# Mutating an antibody Fv against a putative pterin-4-alpha-carbinolamine dehydratase

The target was a putative pterin-4-alpha-carbinolamine dehydratase, or possibly one domain of it. The site combined its N-terminus, a histidine-bearing loop and helical surfaces rich in acidic residues.

Target sequence: MAQLLGDAEIEAQASKLSGWTRQGFKLETTRKFKDFVEAIAFVNKLVEPAESAGHHPDIEVSYNKVKITLTTHDAGGLTQKDFDLATEISQIN

Starting Fv: VH: QVQLVQSGAEVKKPGSSVKVSCKASGYNFKYSVVSWVRQAPGQGLEYLGYIYVLSGYTNYNEKFKGRVTITADKSTSTAYMELSSLRSEDTAVYYCARFRDEDESRHALDVWGQGTMVTVSS VL: DVVMTQSPLSLPVTLGQPASISCRSSQSLLYSDGYNKLNWFQQRPGQSPRRLIYKASERASGVPDRFSGSGSGTDFTLKISRVEAEDVGVYYCMQDLGNIATFGQGTKLEIK

In silico complex, binder last:
């Protein structure tokens, strides 16, 4: 169910995700765009997969950079739904 | 309308395998978890395991000693459970059920399939 | 494995009277989010199970308010305030705290 993943499973799944890094109990990526317009357009593309999954990232926009952070707050760390959503986000341009 | 529809009843011999299907409709299957539960005649419910559909990540009840395999096909919105090396004590109704793990709420087994009777006899 | 123990296993009840079913777990079901990972299911004769209660005390959608759940930690109770003919069936508690869920043995509710 919504169980914390062990360190070995986290390492195995993280190694398959290009551009994401593990930061303790969180999974993070930063994407860089041409300008603020493109950064916001990317952020808007995150809405559908997050709402469909019922799981929402933390999103930080700094001009043309978008930092995305995933964790399962009520579990206090990383669960399978964090990796599932990271996989979907990685396919969004 | 959320629905799980399972394949039909099976009659099997000891030592063979059975594969039960569970077709989902009315919700976004790929972001869901599918669980499998069985019930021997006149007996209680027994949990077999689950699959996170998107990644194929699975976890199984140790009791089944590697005899159970759960898979999913996102393109057909169908989950599968295969039980191998069948014994007479595997005679049961097999159910699939949905688990929703959402930030606002978790709902374990909130929708169930109709069940599939598997009879193992010599 | 988390062992779930129900009592009684058989519960004959007069129509219109209350019923109470106990469920005890071998370890605490209270999770770090402050909720108990305890569910109740009803299985009417010839039907698939139906979820009644989750988080120990929250009624699932469409479940009549005569059903209520209570308890915390290792001891949980399902109550039916006034039993109706349609309540005949088997009731199961289930924990979803562990990696693999486990069920109680079931309580068969009958009208006497």
């Amino acid at each position: 169910m919504a169980q914390l993943l062990g360190d070995a499973e986290i390492e195995a799944q993280a190694s398959k995700l290009s551009g994401w890094t593990r930061q303790g109990f969180k999974l993070e990526t930063t994407r860089k765009f041409k300008d603020f317009v493109e950064a916001i357009a990317f952020v808007n593309k995150l809405v559908e997969p997050a709402e469909s999954a019922g799981h929402h990232p933390d999103i930080e926009v700094s001009y043309n950079k978008v930092k995305i952070t995933l964790t399962t707050h009520d579990a206090g760390g990383l669960t399978q739904k964090d990796f599932d959503l990271a996989t979907e986000i990685s396919q969004i341009n | 309308q959320v629905q799980l529809v399972q394949s039909g009843a099976e009659v099997k011999k000891p030592g063979s395998s059975v594969k039960v299907s569970c077709k989902a409709s009315g919700y976004n299957f790929k972001y869901s978890v599918v669980s499998w539960v069985r019930q021997a005649p006149g007996q209680g419910l027994e949990y077999l395991g689950y699959i996170y559909v998107l990644s194929g990540y699975t976890n199984y009840n140790e009791k089944f000693k590697g005899r159970v395999t759960i898979t999913a096909d996102k393109s057909t919105s169908t989950a599968y459970m295969e039980l191998s090396s069948l014994r007479s004590e595997d005679t049961a109704v097999y159910y699939c059920a949905r688990f929703r793990d959402e930030d606002e709420s978790r709902h374990a087994l909130d929708v169930w399939g109709q069940g599939t009777m598997v009879t193992v006899s010599s | 494995d988390v062992v779930m123990t129900q009592s009684p296993l058989s519960l004959p009840v007069t129509l219109g009277q209350p019923a109470s079913i106990s469920c005890r777990s071998s370890q605490s079901l209270l999770y770090s989010d402050g909720y108990n990972k305890l569910n109740w299911f009803q299985q009417r004769p010839g039907q698939s199970p139906r979820r009644l209660i989750y988080k120990a005390s929250e009624r699932a959608s469409g479940v009549p308010d005569r059903f209520s759940g209570s308890g915390s930690g290792t001891d949980f109770t399902l109550k039916i305030s006034r039993v109706e003919a349609e309540d005949v069936g088997v009731y199961y508690c289930m924990q979803d705290l562990g990696n693999i869920a486990t069920f109680g043995q079931g309580t068969k509710l009958e009208i006497k």

Residues are numbered sequentially along each chain, not by an antibody scheme. Every structure and outcome here was predicted by a model, with no experimental test. Each candidate was built on the best design so far, called the reference, and compared with it.

## Heavy-chain p.Ser55Asn and light-chain p.Asn99Leu

Heavy-chain Ser55 in CDR-H2 hydrogen-bonded to target Gln80 and Asp84, while light-chain Asn99 in CDR-L3 grazed target Met1 and Gln3. Mutating both produced a large predicted loss. The candidate could not be placed reliably on the target. Disturbed hydrogen bonding was a plausible cause, but the two mutations' effects could not be separated.

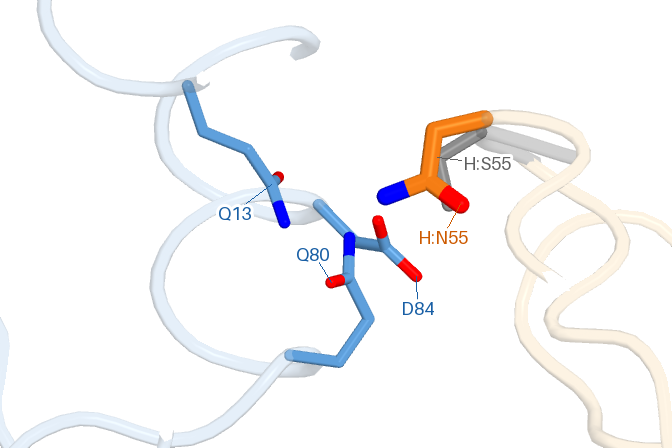
Heavy-chain p.Ser55Asn overlaid on the reference pose, with the old side chain gray, the new one orange, and target Gln13, Gln80 and Asp84 blue. Only one of the repeated predictions is pictured each time, with dashes for its possible hydrogen bonds; some don't hold up in repeat predictions, and the text doesn't count them.

## Heavy-chain p.Tyr57Asp

This CDR-H2 tyrosine lay against target Glu9 and Gln80. With aspartate there, the candidate greatly underperformed in silico. No dependable binding mode emerged, probably because a broad packing surface had given way to a negative charge near a target glutamate.

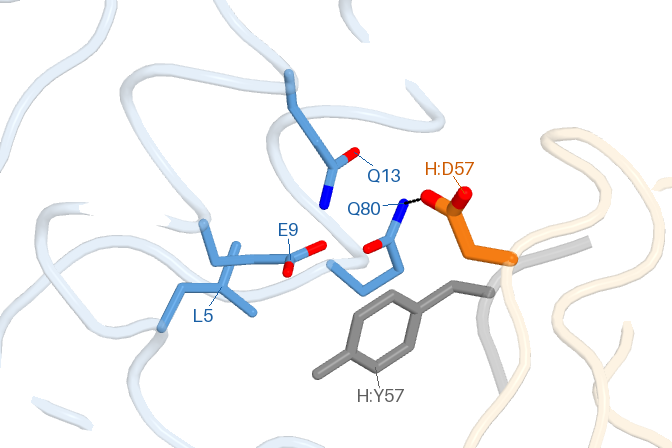
Heavy-chain p.Tyr57Asp with target Leu5, Glu9, Gln13 and Gln80.

## Heavy-chain p.Tyr31Lys

Heavy-chain Tyr31 in CDR-H1 rested on target Ser52, Ala53 and Glu88, and hydrogen-bonded to the glutamate. Lysine was computed to be strongly unfavorable. The geometry of the complex became uncertain, suggesting that a complementary charge could not replace the ring's packing.

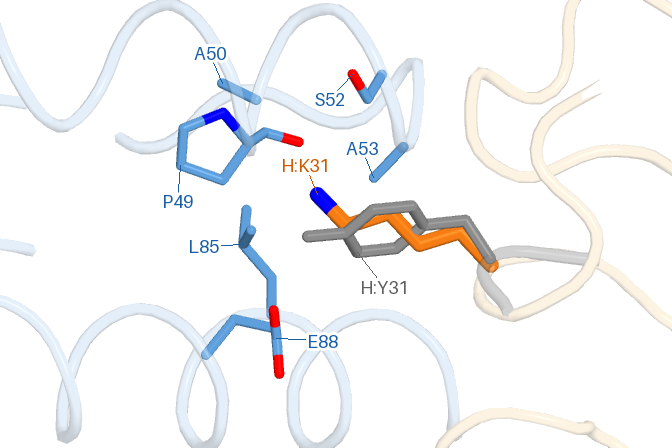
Heavy-chain p.Tyr31Lys overlaid on the reference pose, near target Ser52, Ala53 and Glu88.

## Heavy-chain p.Tyr31Phe

Phenylalanine at the same position removed only the hydroxyl, the group suited to bonding with target Glu88. The modelled interface improved, and this candidate became the reference. The ring still met target Ser52, Ala53 and Glu88, without the hydrogen bond. Taken with the lysine result, this pointed to the ring as the useful part, while the hydroxyl may not have repaid the cost of shedding water.

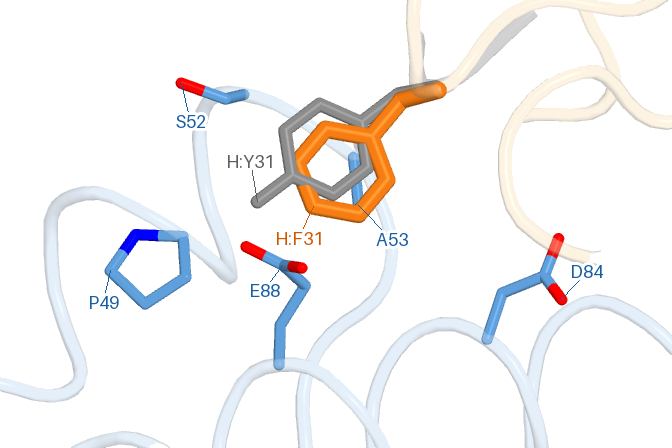
Heavy-chain p.Tyr31Phe beside target Ser52, Ala53 and Glu88.

## Light-chain p.Asp33Asn

Light-chain Asp33 in CDR-L1 sat close to another negative charge, target Asp74. Its neutral counterpart, asparagine, was predicted to diminish binding sharply. The new side chain packed against target Asp74, and light-chain Tyr31 gained a hydrogen bond to the backbone of target Ala75. These seemingly helpful changes did not explain the result.

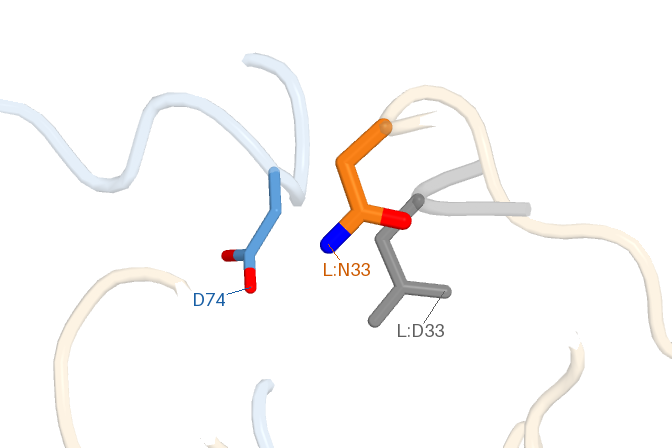
Light-chain p.Asp33Asn beside target Asp74.

## Light-chain p.Asp96Phe

This CDR-L3 aspartate made only glancing contact with target Met1. Phenylalanine brought a large predicted loss and left no trustworthy placement. Although aromatic rings often pair well with methionine, this one may have been too bulky for the space around the target's N-terminus.

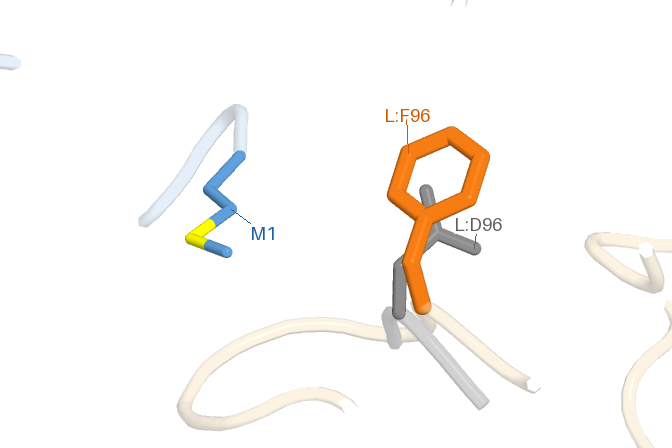
Light-chain p.Asp96Phe with target Met1.

## Heavy-chain p.Leu54Phe and p.Glu102Asp

Heavy-chain Leu54 in CDR-H2 touched target Asp84 and Glu88, and heavy-chain Glu102 in CDR-H3 touched target Gly54. The double mutant outperformed the reference in silico, and both mutations were carried forward. The phenylalanine kept leucine's contacts and also reached target Thr87, while the shorter aspartate stayed against target Gly54. Broader coverage of the helix was a likely contributor, though neither mutation was tried alone.

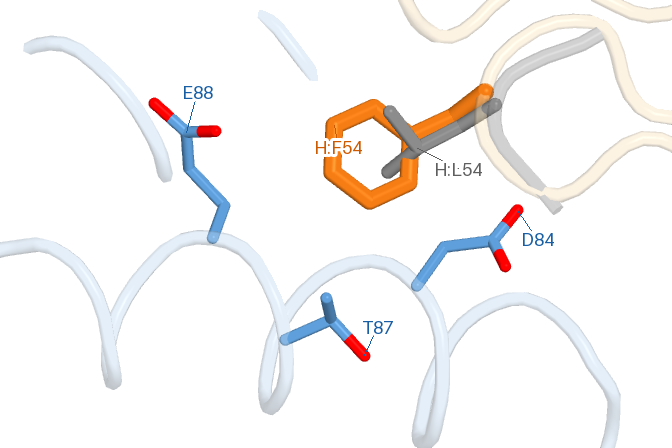
Heavy-chain p.Leu54Phe with target Asp84, Thr87 and Glu88.

## Heavy-chain p.Ser55Tyr

Here tyrosine replaced the serine that hydrogen-bonded to target Gln80 and Asp84. The mutation was computed to be highly unfavorable. As with the earlier candidate carrying asparagine here, no convincing complex was found, consistent with a snug polar site that needed a small side chain.

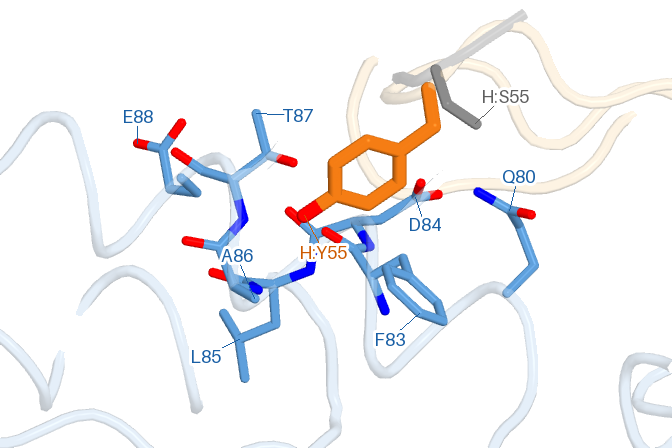
Heavy-chain p.Ser55Tyr overlaid on the reference pose, near target Gln80, Phe83, Asp84 and Thr87.

## Heavy-chain p.Val34Ile

This CDR-H1 valine had no persistent contact with the target. Isoleucine gave a predicted gain and joined the reference. It made no stable contact either, but heavy-chain Phe31 now also reached target Asp84. The extra carbon may have adjusted the packing beneath the loop and so repositioned the ring.

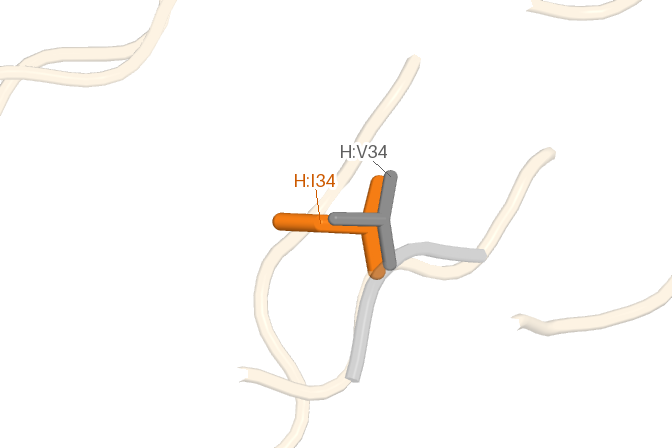
Heavy-chain p.Val34Ile, with no target residue near enough to draw.

## Light-chain p.Leu97Phe

Light-chain Leu97 in CDR-L3 hydrogen-bonded through its backbone to target Gln3. Phenylalanine was computed to be roughly neutral and was not retained. The position lost its hold on the target, while light-chain Asp33 gained packing against target Asp74, so the changes may have offset each other.

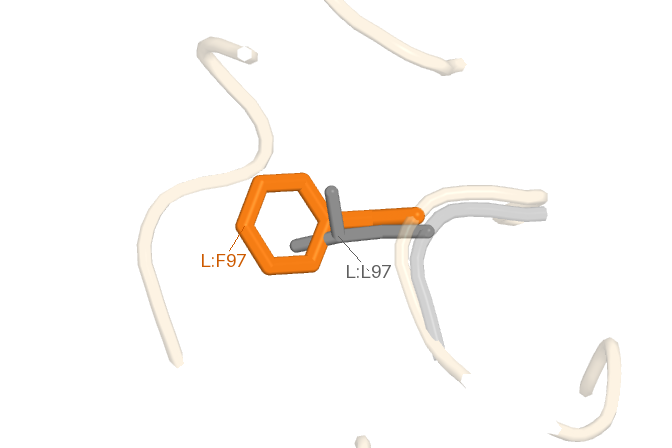
Light-chain p.Leu97Phe, with no target residue within drawing range.

## Light-chain p.Lys37Tyr

This CDR-L1 lysine did not consistently touch the target. The tyrosine candidate underperformed in silico, with the new ring likewise unengaged. Heavy-chain Tyr52 gained packing against target Lys81, and light-chain Asp96 formed a backbone-to-backbone hydrogen bond with target Met1. However, heavy-chain Tyr50 and light-chain Ser32 lost their hydrogen bonds to the target backbone at Met1 and Asp74, respectively, which perhaps cost more.

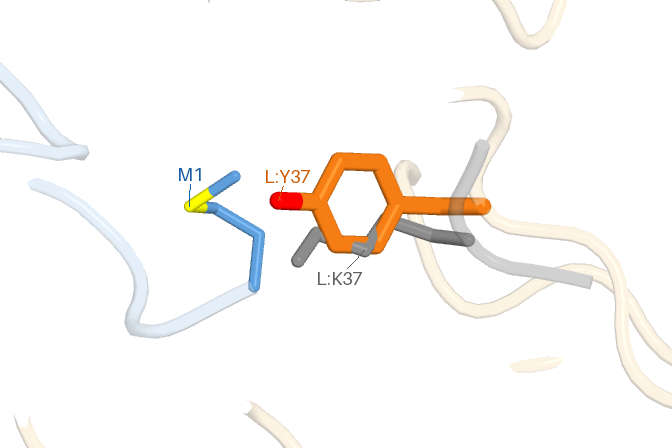
Light-chain p.Lys37Tyr with target Met1.

## Light-chain p.Asp33Asn and p.Gly98Gln

Light-chain Asp33 lay near target Asp74, and the backbone of light-chain Gly98 in CDR-L3 hydrogen-bonded to target Gln3. With both mutated, the modelled interface deteriorated. The asparagine again packed against target Asp74, but the glutamine merely brushed target Met1 and Gln3. Heavy-chain Tyr50 and Asp103 lost hydrogen bonds to target Met1 and His56, respectively, and heavy-chain Tyr57 left target Leu5. The loop may have needed glycine's flexibility, although the asparagine alone could have accounted for the loss.

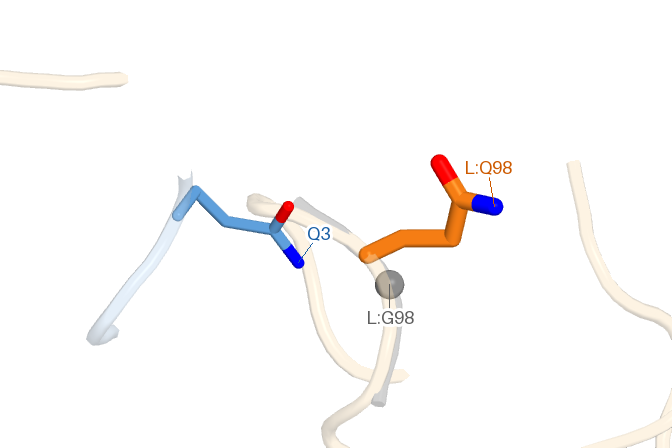
Light-chain p.Gly98Gln beside target Gln3.

## Heavy-chain p.Ser35Ile

This CDR-H1 serine lacked any lasting target contact. Isoleucine was predicted to diminish binding severely, while making no such contact itself. Heavy-chain Tyr52 picked up packing with target Lys81, as did light-chain Tyr31 with target Ala75. Meanwhile, the hydrogen bonds from heavy-chain Tyr50 and light-chain Ser32 to the target backbone disappeared. A larger, branched side chain may have distorted the support beneath the loops.

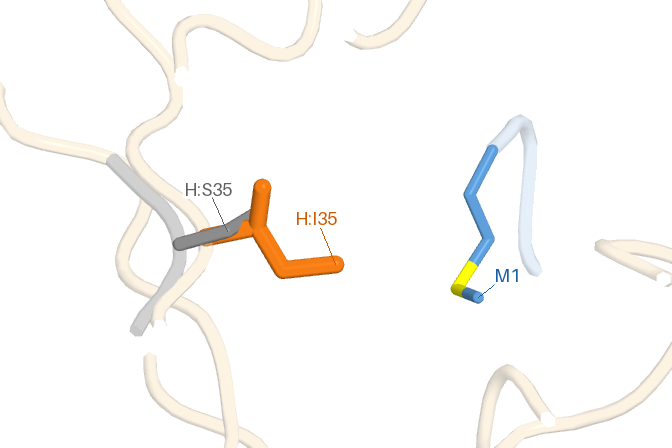
Heavy-chain p.Ser35Ile with target Met1.

## Light-chain p.Asp33Asn on the updated reference

The aspartate near target Asp74 was again mutated alone, now with heavy-chain Ile34, Phe54 and Asp102 present. The result was a predicted loss. The asparagine contacted target Asp74, light-chain Tyr31 met target Ala75, and the backbone of light-chain Asn99 hydrogen-bonded to target Gln3. Yet heavy-chain Tyr50 and Asp103 lost their respective bonds to target Met1 and His56. Those losses had not appeared when this mutation was first tried, so the consistent preference for aspartate remained unexplained.

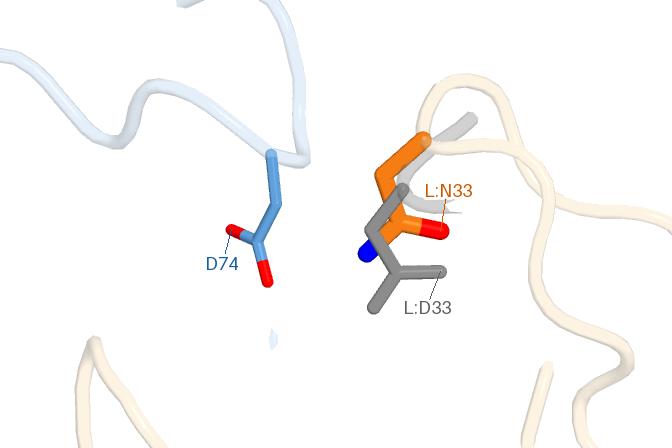
Light-chain p.Asp33Asn with target Asp74.

## Heavy-chain p.Phe54Ala

This CDR-H2 ring covered target Asp84, Thr87 and Glu88. When it was cut back to alanine, the modelled interface deteriorated greatly. Alanine still touched both acidic residues but missed the threonine.

Elsewhere, heavy-chain Phe31 traded target Asp84 for Pro49, and heavy-chain Asn28 and Lys30 gained packing with target Ser52 and Glu88, respectively. Heavy-chain Tyr57 lost target Leu5, and heavy-chain Asp103 lost its hydrogen bond to the side chain of target His56. A bulky hydrophobic residue here probably helped seat the whole heavy chain.

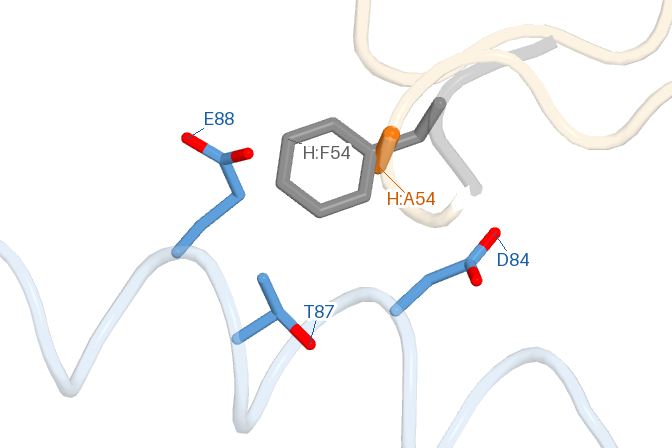
Heavy-chain p.Phe54Ala with target Asp84, Thr87 and Glu88.

## Heavy-chain p.Asp102Pro

This CDR-H3 aspartate lay against target Gly54. The proline candidate underperformed by a wide margin in silico, and its position on the target was unresolved. Since glutamate and aspartate had both fitted, proline may have bent the loop unfavorably or removed a useful charge.

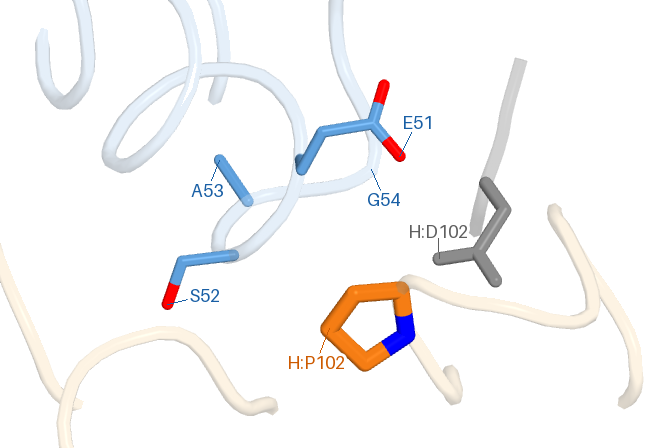
Heavy-chain p.Asp102Pro overlaid on the reference pose, near target Glu51, Ser52, Ala53 and Gly54.

## The resulting design and what the predictions favored

The best design carried heavy-chain p.Tyr31Phe, p.Val34Ile, p.Leu54Phe and p.Glu102Asp, with an unchanged light chain. It far outperformed the starting Fv in silico, and its interface was predicted with moderate confidence.

Its sequence: VH: QVQLVQSGAEVKKPGSSVKVSCKASGYNFKFSVISWVRQAPGQGLEYLGYIYVFSGYTNYNEKFKGRVTITADKSTSTAYMELSSLRSEDTAVYYCARFRDDDESRHALDVWGQGTMVTVSS VL: DVVMTQSPLSLPVTLGQPASISCRSSQSLLYSDGYNKLNWFQQRPGQSPRRLIYKASERASGVPDRFSGSGSGTDFTLKISRVEAEDVGVYYCMQDLGNIATFGQGTKLEIK

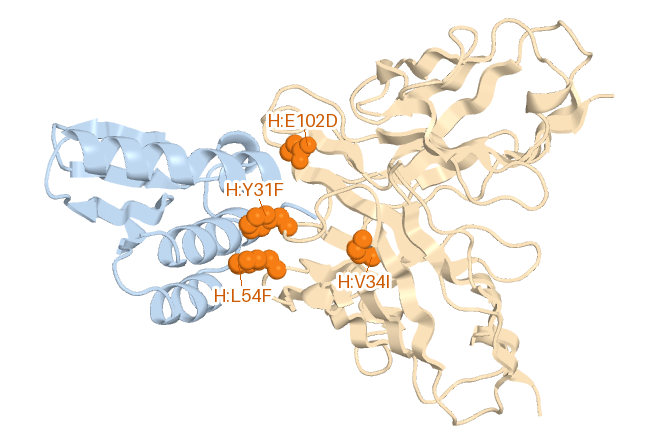
The whole complex, with the target pale blue, the Fv pale orange and side chains that differ from the start as orange spheres.

The predictions favored aromatic rings against the target's helices: phenylalanine at heavy-chain positions 31 and 54, and tyrosine at 57. Among these rings, the small heavy-chain Ser55 bonded to target Gln80 and Asp84, while heavy-chain Lys30 paired with target Glu88 and heavy-chain Ile34 apparently helped indirectly. In the acidic CDR-H3, heavy-chain Asp101 and Asp103 formed salt bridges with target Lys81, and the latter aspartate also hydrogen-bonded along target Gly54 to His56. Heavy-chain Tyr50 and Phe99, together with CDR-L3, held the target's N-terminus, while light-chain Tyr31 and Ser32 bound the backbone around target Asp74.

The predictions disfavored replacing those helix-facing rings with charged or tiny residues, enlarging heavy-chain Ser35 or Ser55, putting aromatics at light-chain positions 37 or 96, and placing proline at heavy-chain position 102. They also favored aspartate over asparagine at light-chain position 33, despite the like charge nearby.